# Editing a minibinder against a PqqD family protein

Our target was a PqqD family protein from Halobacteria.

Target sequence: MGNGDELPGTAVIVATDDQLATTVDDETVLLQTDTGTYYGFNEVAARVWDVVQEATTVTEVVETIRAEYDVDASQCRRDVESILHEMEAADLVRIDLEPATAD

Starting binder sequence: NSKKSKKLTKKQKEELKSLLEELIEKGITDPEELFKAFIKIVKELGVRFGDFLEFVEENYPEFRKIVENFKPIQ

Here is the predicted structure of the unmutated complex.
């Protein structure tokens, strides 16, 4: 049992509206305005955060990260899933496991 | 690959104290306003955000809640 459930590739990730984010030096720092909690992202987490600023599937996130980093596909998937679960736990994203048909 | 945190210099600490005491005097309590002010200070002085928070934790209990609420995601 991992830190969270495995995510289907079709799950849709949507960033919530309750953050202020900025980059300082090579760090991304974000305030979750509802909780008053600050988050610091490493390079990969910061890139994931950028990708999910538009509604994006798990597959699309993983493919984007794989295109930009020389990383094993299964390791990339696990790393992305871990990051997304942490973001969901922090209320930074919502994860829609069974999205409605796209309009 | 390893841009590690540097210790704050004596000059940087003096500048941080001046700027933080100005914020305290203004009485800013809104988390968004504080975040923006902290980011402005960090960018102006060219310090890492983690080192800034450590300095705040050590020297300014007025801002302790912010420091306690910092969490990494990786």
């Amino acid at each position: 049992m991992g830190n969270g459930d495995e995510l289907p590739g079709t799950a849709v990730i949507v960033a919530t509206d309750d953050q202020l984010a900025t980059t300082v030096d090579d760090e991304t720092v974000l305030l979750q305005t509802d909780t008053g909690t600050y988050y610091g992202f490493n390079e990969v987490a910061a890139r994931v955060w950028d990708v999910v600023q538009e509604a994006t599937t798990v597959t699309e996130v993983v493919e984007t990260i794989r295109a930009e980093y020389d990383v094993d596909a299964s390791q990339c998937r696990r790393d992305v899933e871990s990051i997304l679960h942490e973001m969901e736990a922090a209320d930074l994203v919502r994860i829609d496991l069974e999205p409605a048909t796209a309009d | 690959n390893s841009k590690k945190s540097k210790k704050l210099t004596k000059k940087q600490k003096e500048e941080l104290k001046s700027l933080l005491e100005e914020l305290i005097e203004k009485g800013i309590t809104d988390p968004e306003e504080l975040f923006k002010a902290f980011i402005k200070i960090v960018k102006e002085l060219g310090v890492r955000f983690g080192d800034f928070l450590e300095f705040v934790e050590e020297n300014y209990p007025e801002f302790r809640k912010i420091v306690e609420n910092f969490k990494p995601i990786q």

Every structure and outcome here came from a computational prediction, and nothing was measured in a laboratory.

## The binder's N-terminal loop and second helix

We began with K3Y, in a binder loop where Lys3 had no lasting contact with the target. The predicted effect was neutral, and the parent sequence stayed as it was. Tyrosine found no steady partner either, probably because this position lay away from the interface.

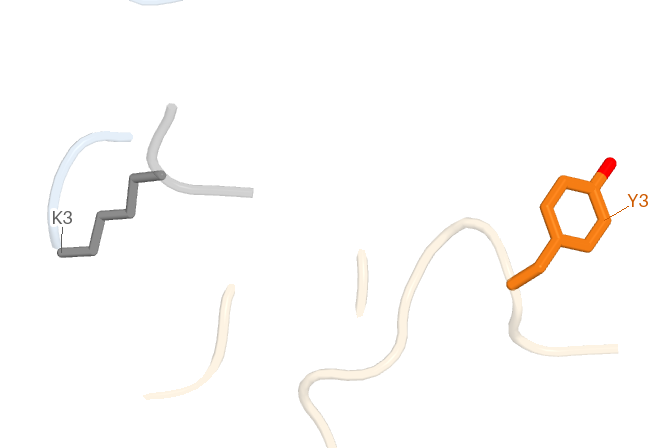
K3Y is shown with the old binder laid onto the new pose, the old side chain gray and the new one orange; target residues, blue in close-ups, are too distant to appear here. The close-ups each come from a single predicted structure, whose polar contacts are dashed; the text counts only contacts that most of the models share.

Round two tried L34W in the second helix, where the binder's Leu34 only grazed the target's Tyr38. Predicted affinity held about level, so the edit was dropped. Tryptophan made the same glancing contact, which suggested that its extra bulk added little to the interface. Elsewhere, the backbone of binder Phe49 gained a hydrogen bond to target Glu27.

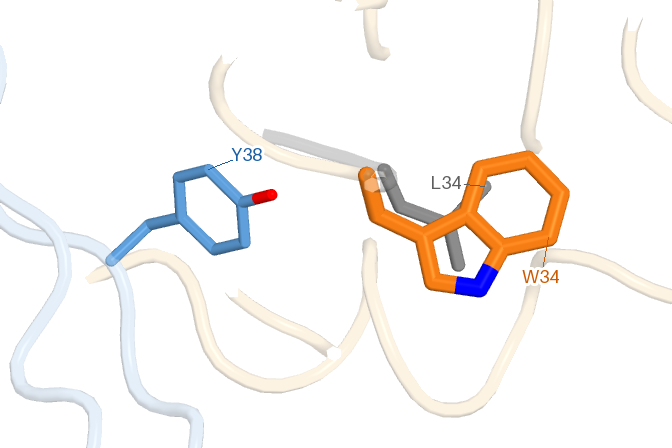
L34W is shown beside the target's Tyr38.

One position along came F35E. The binder's Phe35 nestled among the target's Leu20, Val29, Leu30, Leu31 and Tyr38. Predicted affinity fell, and we kept the parent sequence. The variant could not be placed reliably on the target, plausibly because burying a charge among such hydrophobic neighbors is costly.

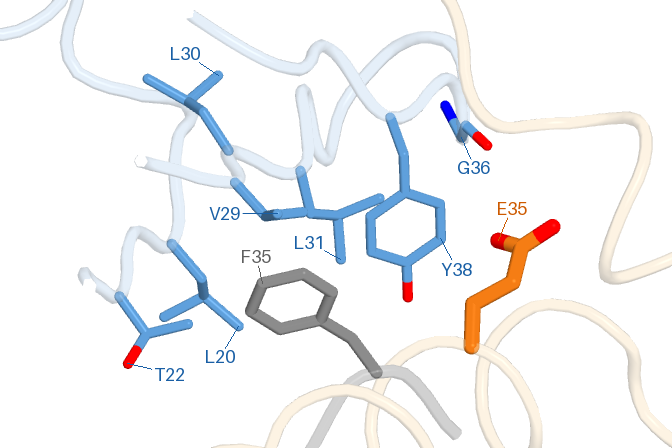
F35E is shown among target residues including Leu20, Val29, Leu31 and Tyr38.

What about F35V, which put a small, branched side chain in place of that same ring? The predicted effect was neutral, and phenylalanine stayed. Valine still reached the target's Leu31 and Tyr38 but gave up the rest of the patch. New backbone hydrogen bonds, from binder Phe49 to target Glu27 and binder Ile66 to target Tyr38, may have offset this and other losses.

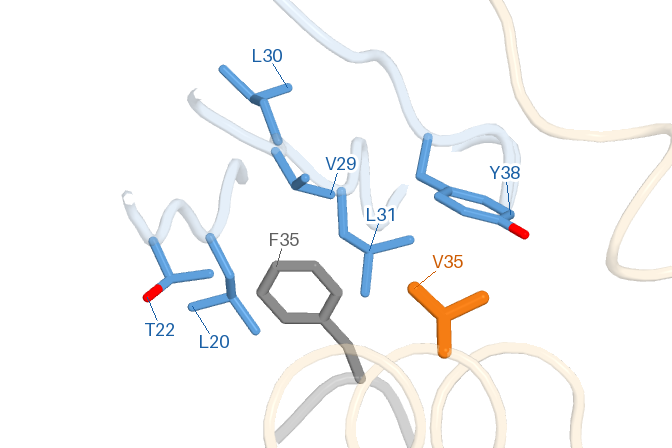
F35V appears with target residues including Leu20, Val29, Leu31 and Tyr38.

Round five, F35L, offered the same hydrophobic patch a leucine instead of the ring. The predicted effect was negative, so the parent sequence stood. No trustworthy binding arrangement emerged. Since the smaller valine had been tolerated, lost size alone could not explain this; shape may have mattered.

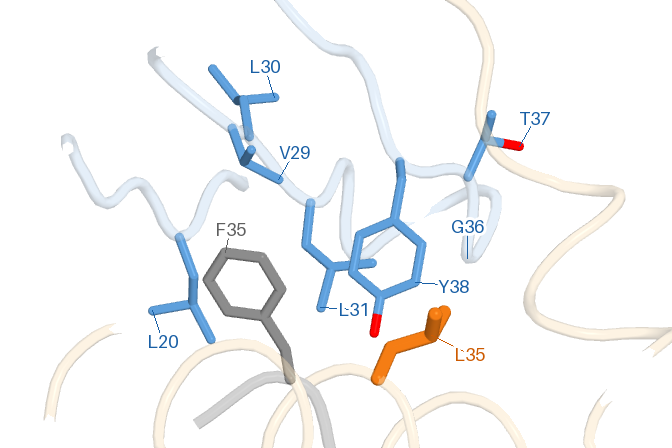
F35L is drawn with target residues including Val29, Leu30, Leu31 and Tyr38.

## The helical face and the C-terminal strand

Round six paired P31N/Q74N. The binder's Pro31 lightly brushed target Leu31 and Tyr38, while its terminal Gln74 rested against target Asn42. Predicted affinity rose, and both edits entered the parent sequence. The new Asn31 skimmed target Leu31, Gly36 and Tyr38, and Asn74 made only faint contacts, including target Asn42. Binder Phe38 now leaned on target Tyr38, so the helix may have settled more favorably, but neither edit could be credited alone.

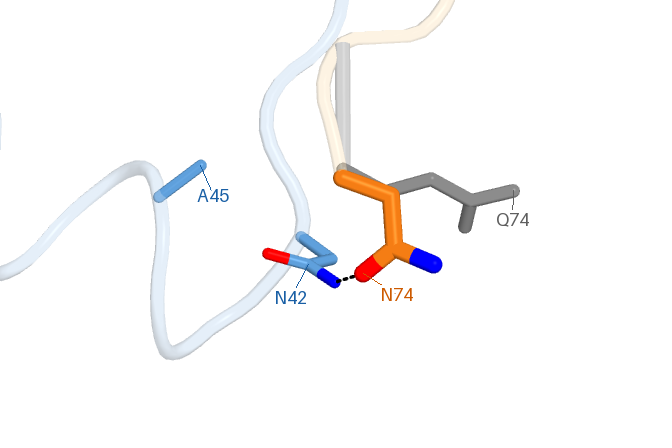
Q74N is shown near the target's Asn42 and Ala45.

Next came F35L/F49W. The binder's Phe35 covered its hydrophobic patch, while Phe49, in the third helix, lay against target Val29 and Tyr38 and hydrogen-bonded through its backbone to target Glu27. Predicted affinity fell sharply, and the pair was discarded. The modelled complex was too uncertain to interpret. Leucine had already been unfavorable alone, and the bulkier tryptophan may have added crowding.

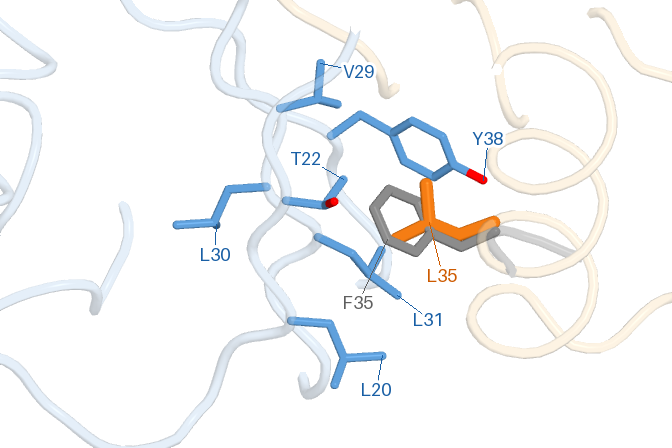
F35L is shown with the variant laid onto the earlier design's pose, near target residues including Leu20, Val29 and Tyr38.

Round eight, F49Y, simply added a hydroxyl to the binder ring that met target Val29 and Tyr38. The predicted effect was negative, and phenylalanine remained. With no dependable placement to inspect, we could only infer that a polar tip suited this hydrophobic spot poorly.

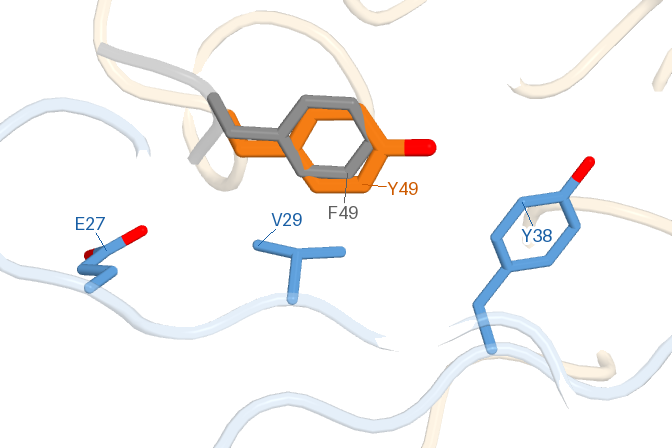
F49Y appears with the target's Glu27, Val29 and Tyr38.

We then moved to the binder's strand with P72V, where Pro72 made marginal contact with target Gly40 and Glu86. The predicted effect was positive, and valine joined the parent sequence. Its contacts were just as faint, so they did not explain the gain. One possibility was backbone preference: valine favors extended strands, whereas proline tends to disrupt them.

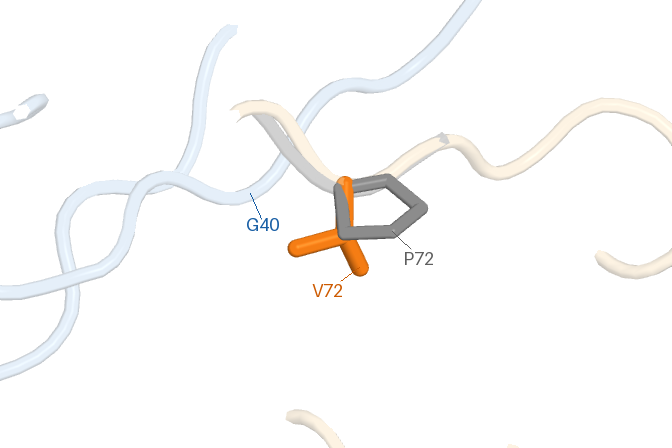
P72V is shown beside the target's Gly40.

Round ten combined K36N/F49S. The binder's Lys36, in the second helix, scarcely reached target Leu20, while its Phe49 sat against target Val29 and Tyr38. Predicted affinity fell steeply, and neither edit was kept. The binder's position became uncertain. Swapping a large ring for a small polar group seemed the likelier cause, although the pairing left that unproven.

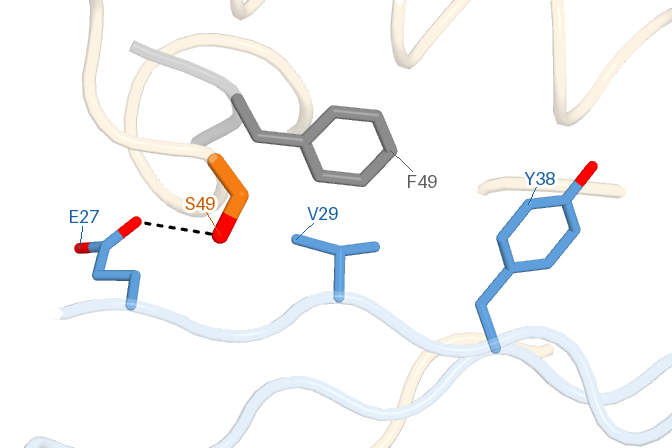
F49S is drawn with the target's Glu27, Val29 and Tyr38.

I39V then trimmed a single carbon from the binder's Ile39, which reached from the second helix to target Thr22, Val24 and Val29. Predicted affinity fell, and isoleucine stayed. Valine retained only the Thr22 contact, apparently being too short to cover the target's valines.

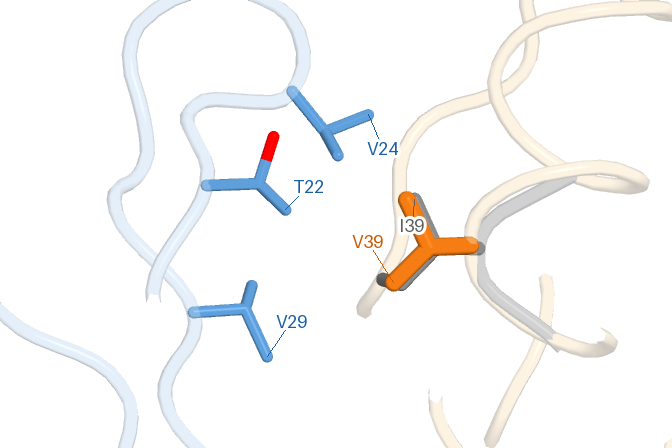
I39V is shown with the target's Thr22, Val24 and Val29.

Round twelve brought N31Q/K71A. The binder's Asn31 grazed target Leu31 and Gly36; its Lys71 lay along target Thr37 and Tyr39 and paired backbones with target Tyr38 and Gly40. The predicted effect was strongly negative, leaving the parent sequence unchanged. Gln31 pressed against target Leu31, while Ala71 kept the backbone bonds and the Tyr39 contact but lost Thr37. Other contacts shifted in both directions. Losing lysine's long chain may have hurt, but the contacts did not clearly account for so large a drop.

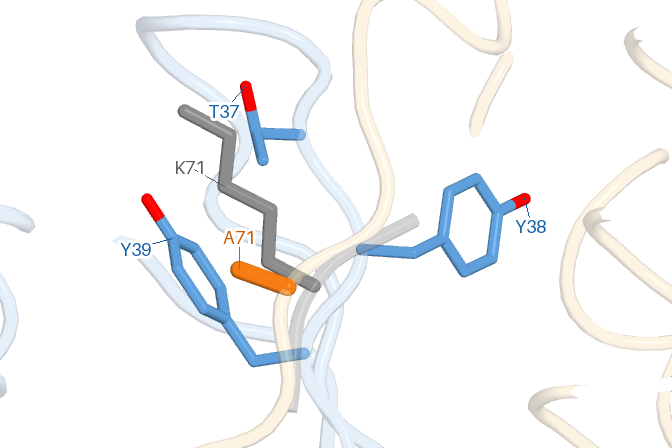
K71A appears beside the target's Thr37, Tyr38 and Tyr39.

S18E/N31P followed. The binder's Ser18, in the first helix, had no stable target contact, and its Asn31 still brushed target Leu31 and Gly36. Predicted affinity fell a long way, and we set the pair aside. Glu18 remained out of contact, Pro31 made a backbone hydrogen bond to target Tyr38, and binder Phe38 lost its hold on that tyrosine. This mirrored round six and hinted that asparagine helped seat the helix, though position 31 was never edited alone.

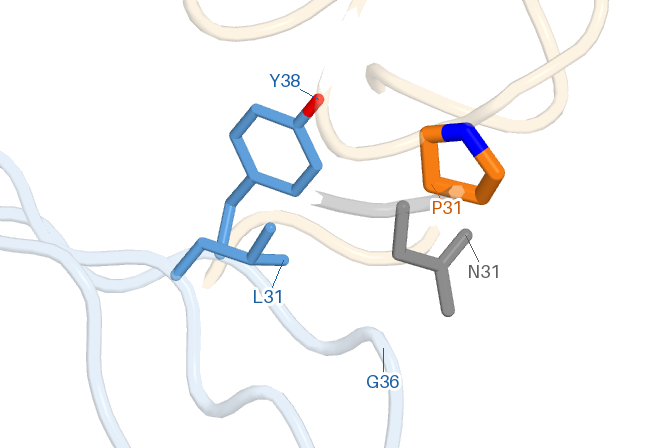
N31P is shown with the target's Leu31, Gly36 and Tyr38.

## The binder's connecting loops

Round fourteen tried V67Y/E68N in the loop before the binder's strand, where neither Val67 nor Glu68 consistently touched the target. Predicted affinity rose, and both edits were carried forward. Tyr67 settled against target Tyr38, while Asn68 hydrogen-bonded to target Thr37 and the backbones of Thr35 and Gly36. Binder Asn31 also gained hydrogen bonds to target Gly36 and Tyr38, and binder Leu53 met that tyrosine as binder Ile66 left it. Together, the edits probably helped by drawing more of the loop into the interface.

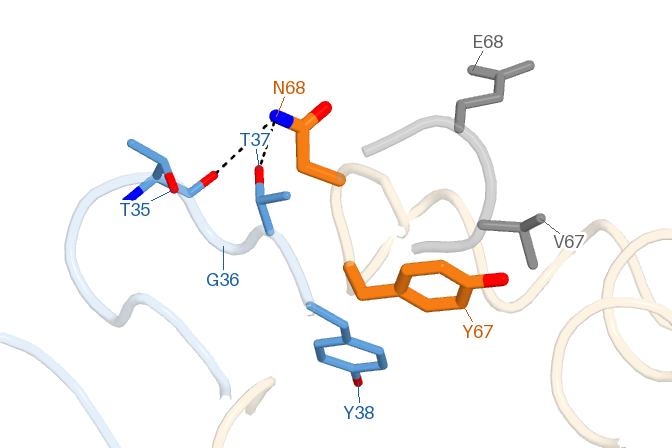
V67Y/E68N is shown with the old binder laid onto the new pose, beside the target's Thr35, Gly36, Thr37 and Tyr38.

In another loop, R48S replaced the binder's Arg48, which formed salt bridges with target Asp26 and Glu27. Predicted affinity was essentially unchanged, so the parent sequence kept arginine. Serine lost the bridges and merely skimmed Glu27, while binder Asn74 gained contact with target Asn42. Perhaps the charge pairs contributed little, as often happens where water competes for them.

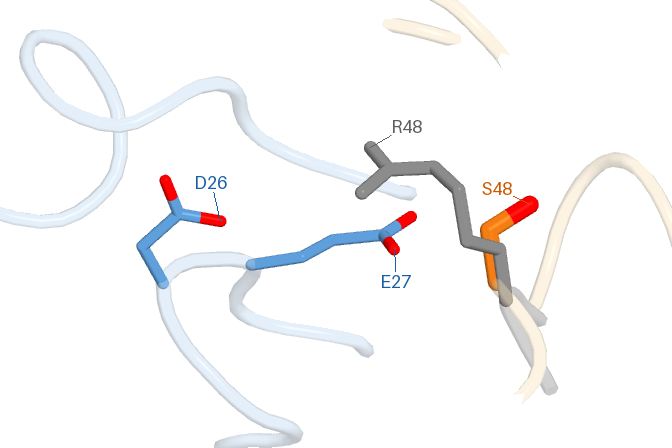
R48S is drawn with the target's Asp26 and Glu27.

Round sixteen was N69G, in the loop where the binder's Asn69 shared a backbone hydrogen bond with target Tyr38. The predicted effect was positive, and glycine was adopted. That bond survived, binder Asn68 now bonded to target Thr37 through its backbone instead of its side chain, and binder Asn74 rested on target Asn42. Glycine's flexibility may have eased the turn into the strand.

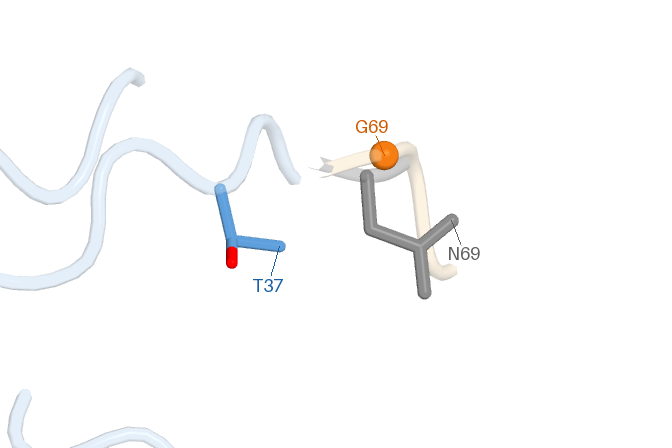
N69G is shown near the target's Thr37.

## The interface as a whole

The best design overall carried P31N/V67Y/E68N/N69G/P72V/Q74N. Its predicted affinity was far above that of the starting binder, and its interface was modelled with confidence.

Final binder sequence: NSKKSKKLTKKQKEELKSLLEELIEKGITDNEELFKAFIKIVKELGVRFGDFLEFVEENYPEFRKIYNGFKVIN

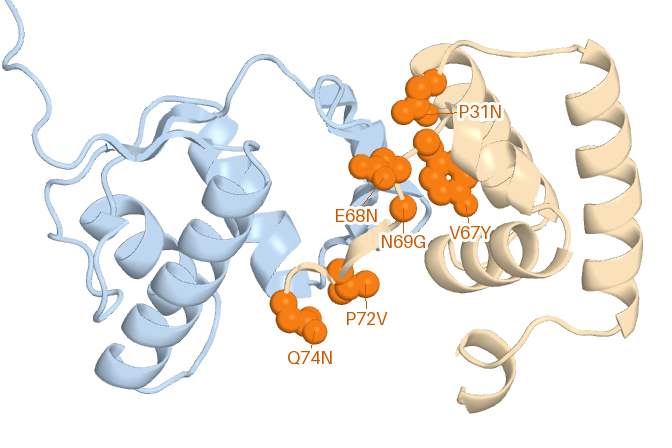
The whole final complex is shown with the target pale blue, the binder pale orange and the side chains that differ from the start as orange spheres.

So what did this target want? First, the predictions favored closely fitted hydrophobic side chains over its sheet: binder Phe35 on the patch around target Leu20, Val29 and Leu31, binder Ile39 reaching target Val24, and binder Phe49 against target Val29 and Tyr38. That tyrosine was the hub, also meeting the binder's Phe38, Leu53, Tyr67 and Phe70.

Second, they favored a binder strand pairing with the target's backbone from Tyr38 to Asn42, with valine at binder position 72 and hydrophobic Ile73 against target Tyr39, Phe41 and Met87. Glycine suited binder position 69, and hydrogen-bonding asparagines appeared to suit 31 and 68, although those were tested only in pairs.

Finally, the predictions argued against glutamate or leucine at binder position 35, though valine was tolerated, and against valine at 39 or tyrosine at 49. Tryptophan or serine at 49, alanine at 71, and glutamine or proline at 31 fared badly in combinations, making them choices to avoid with less certainty.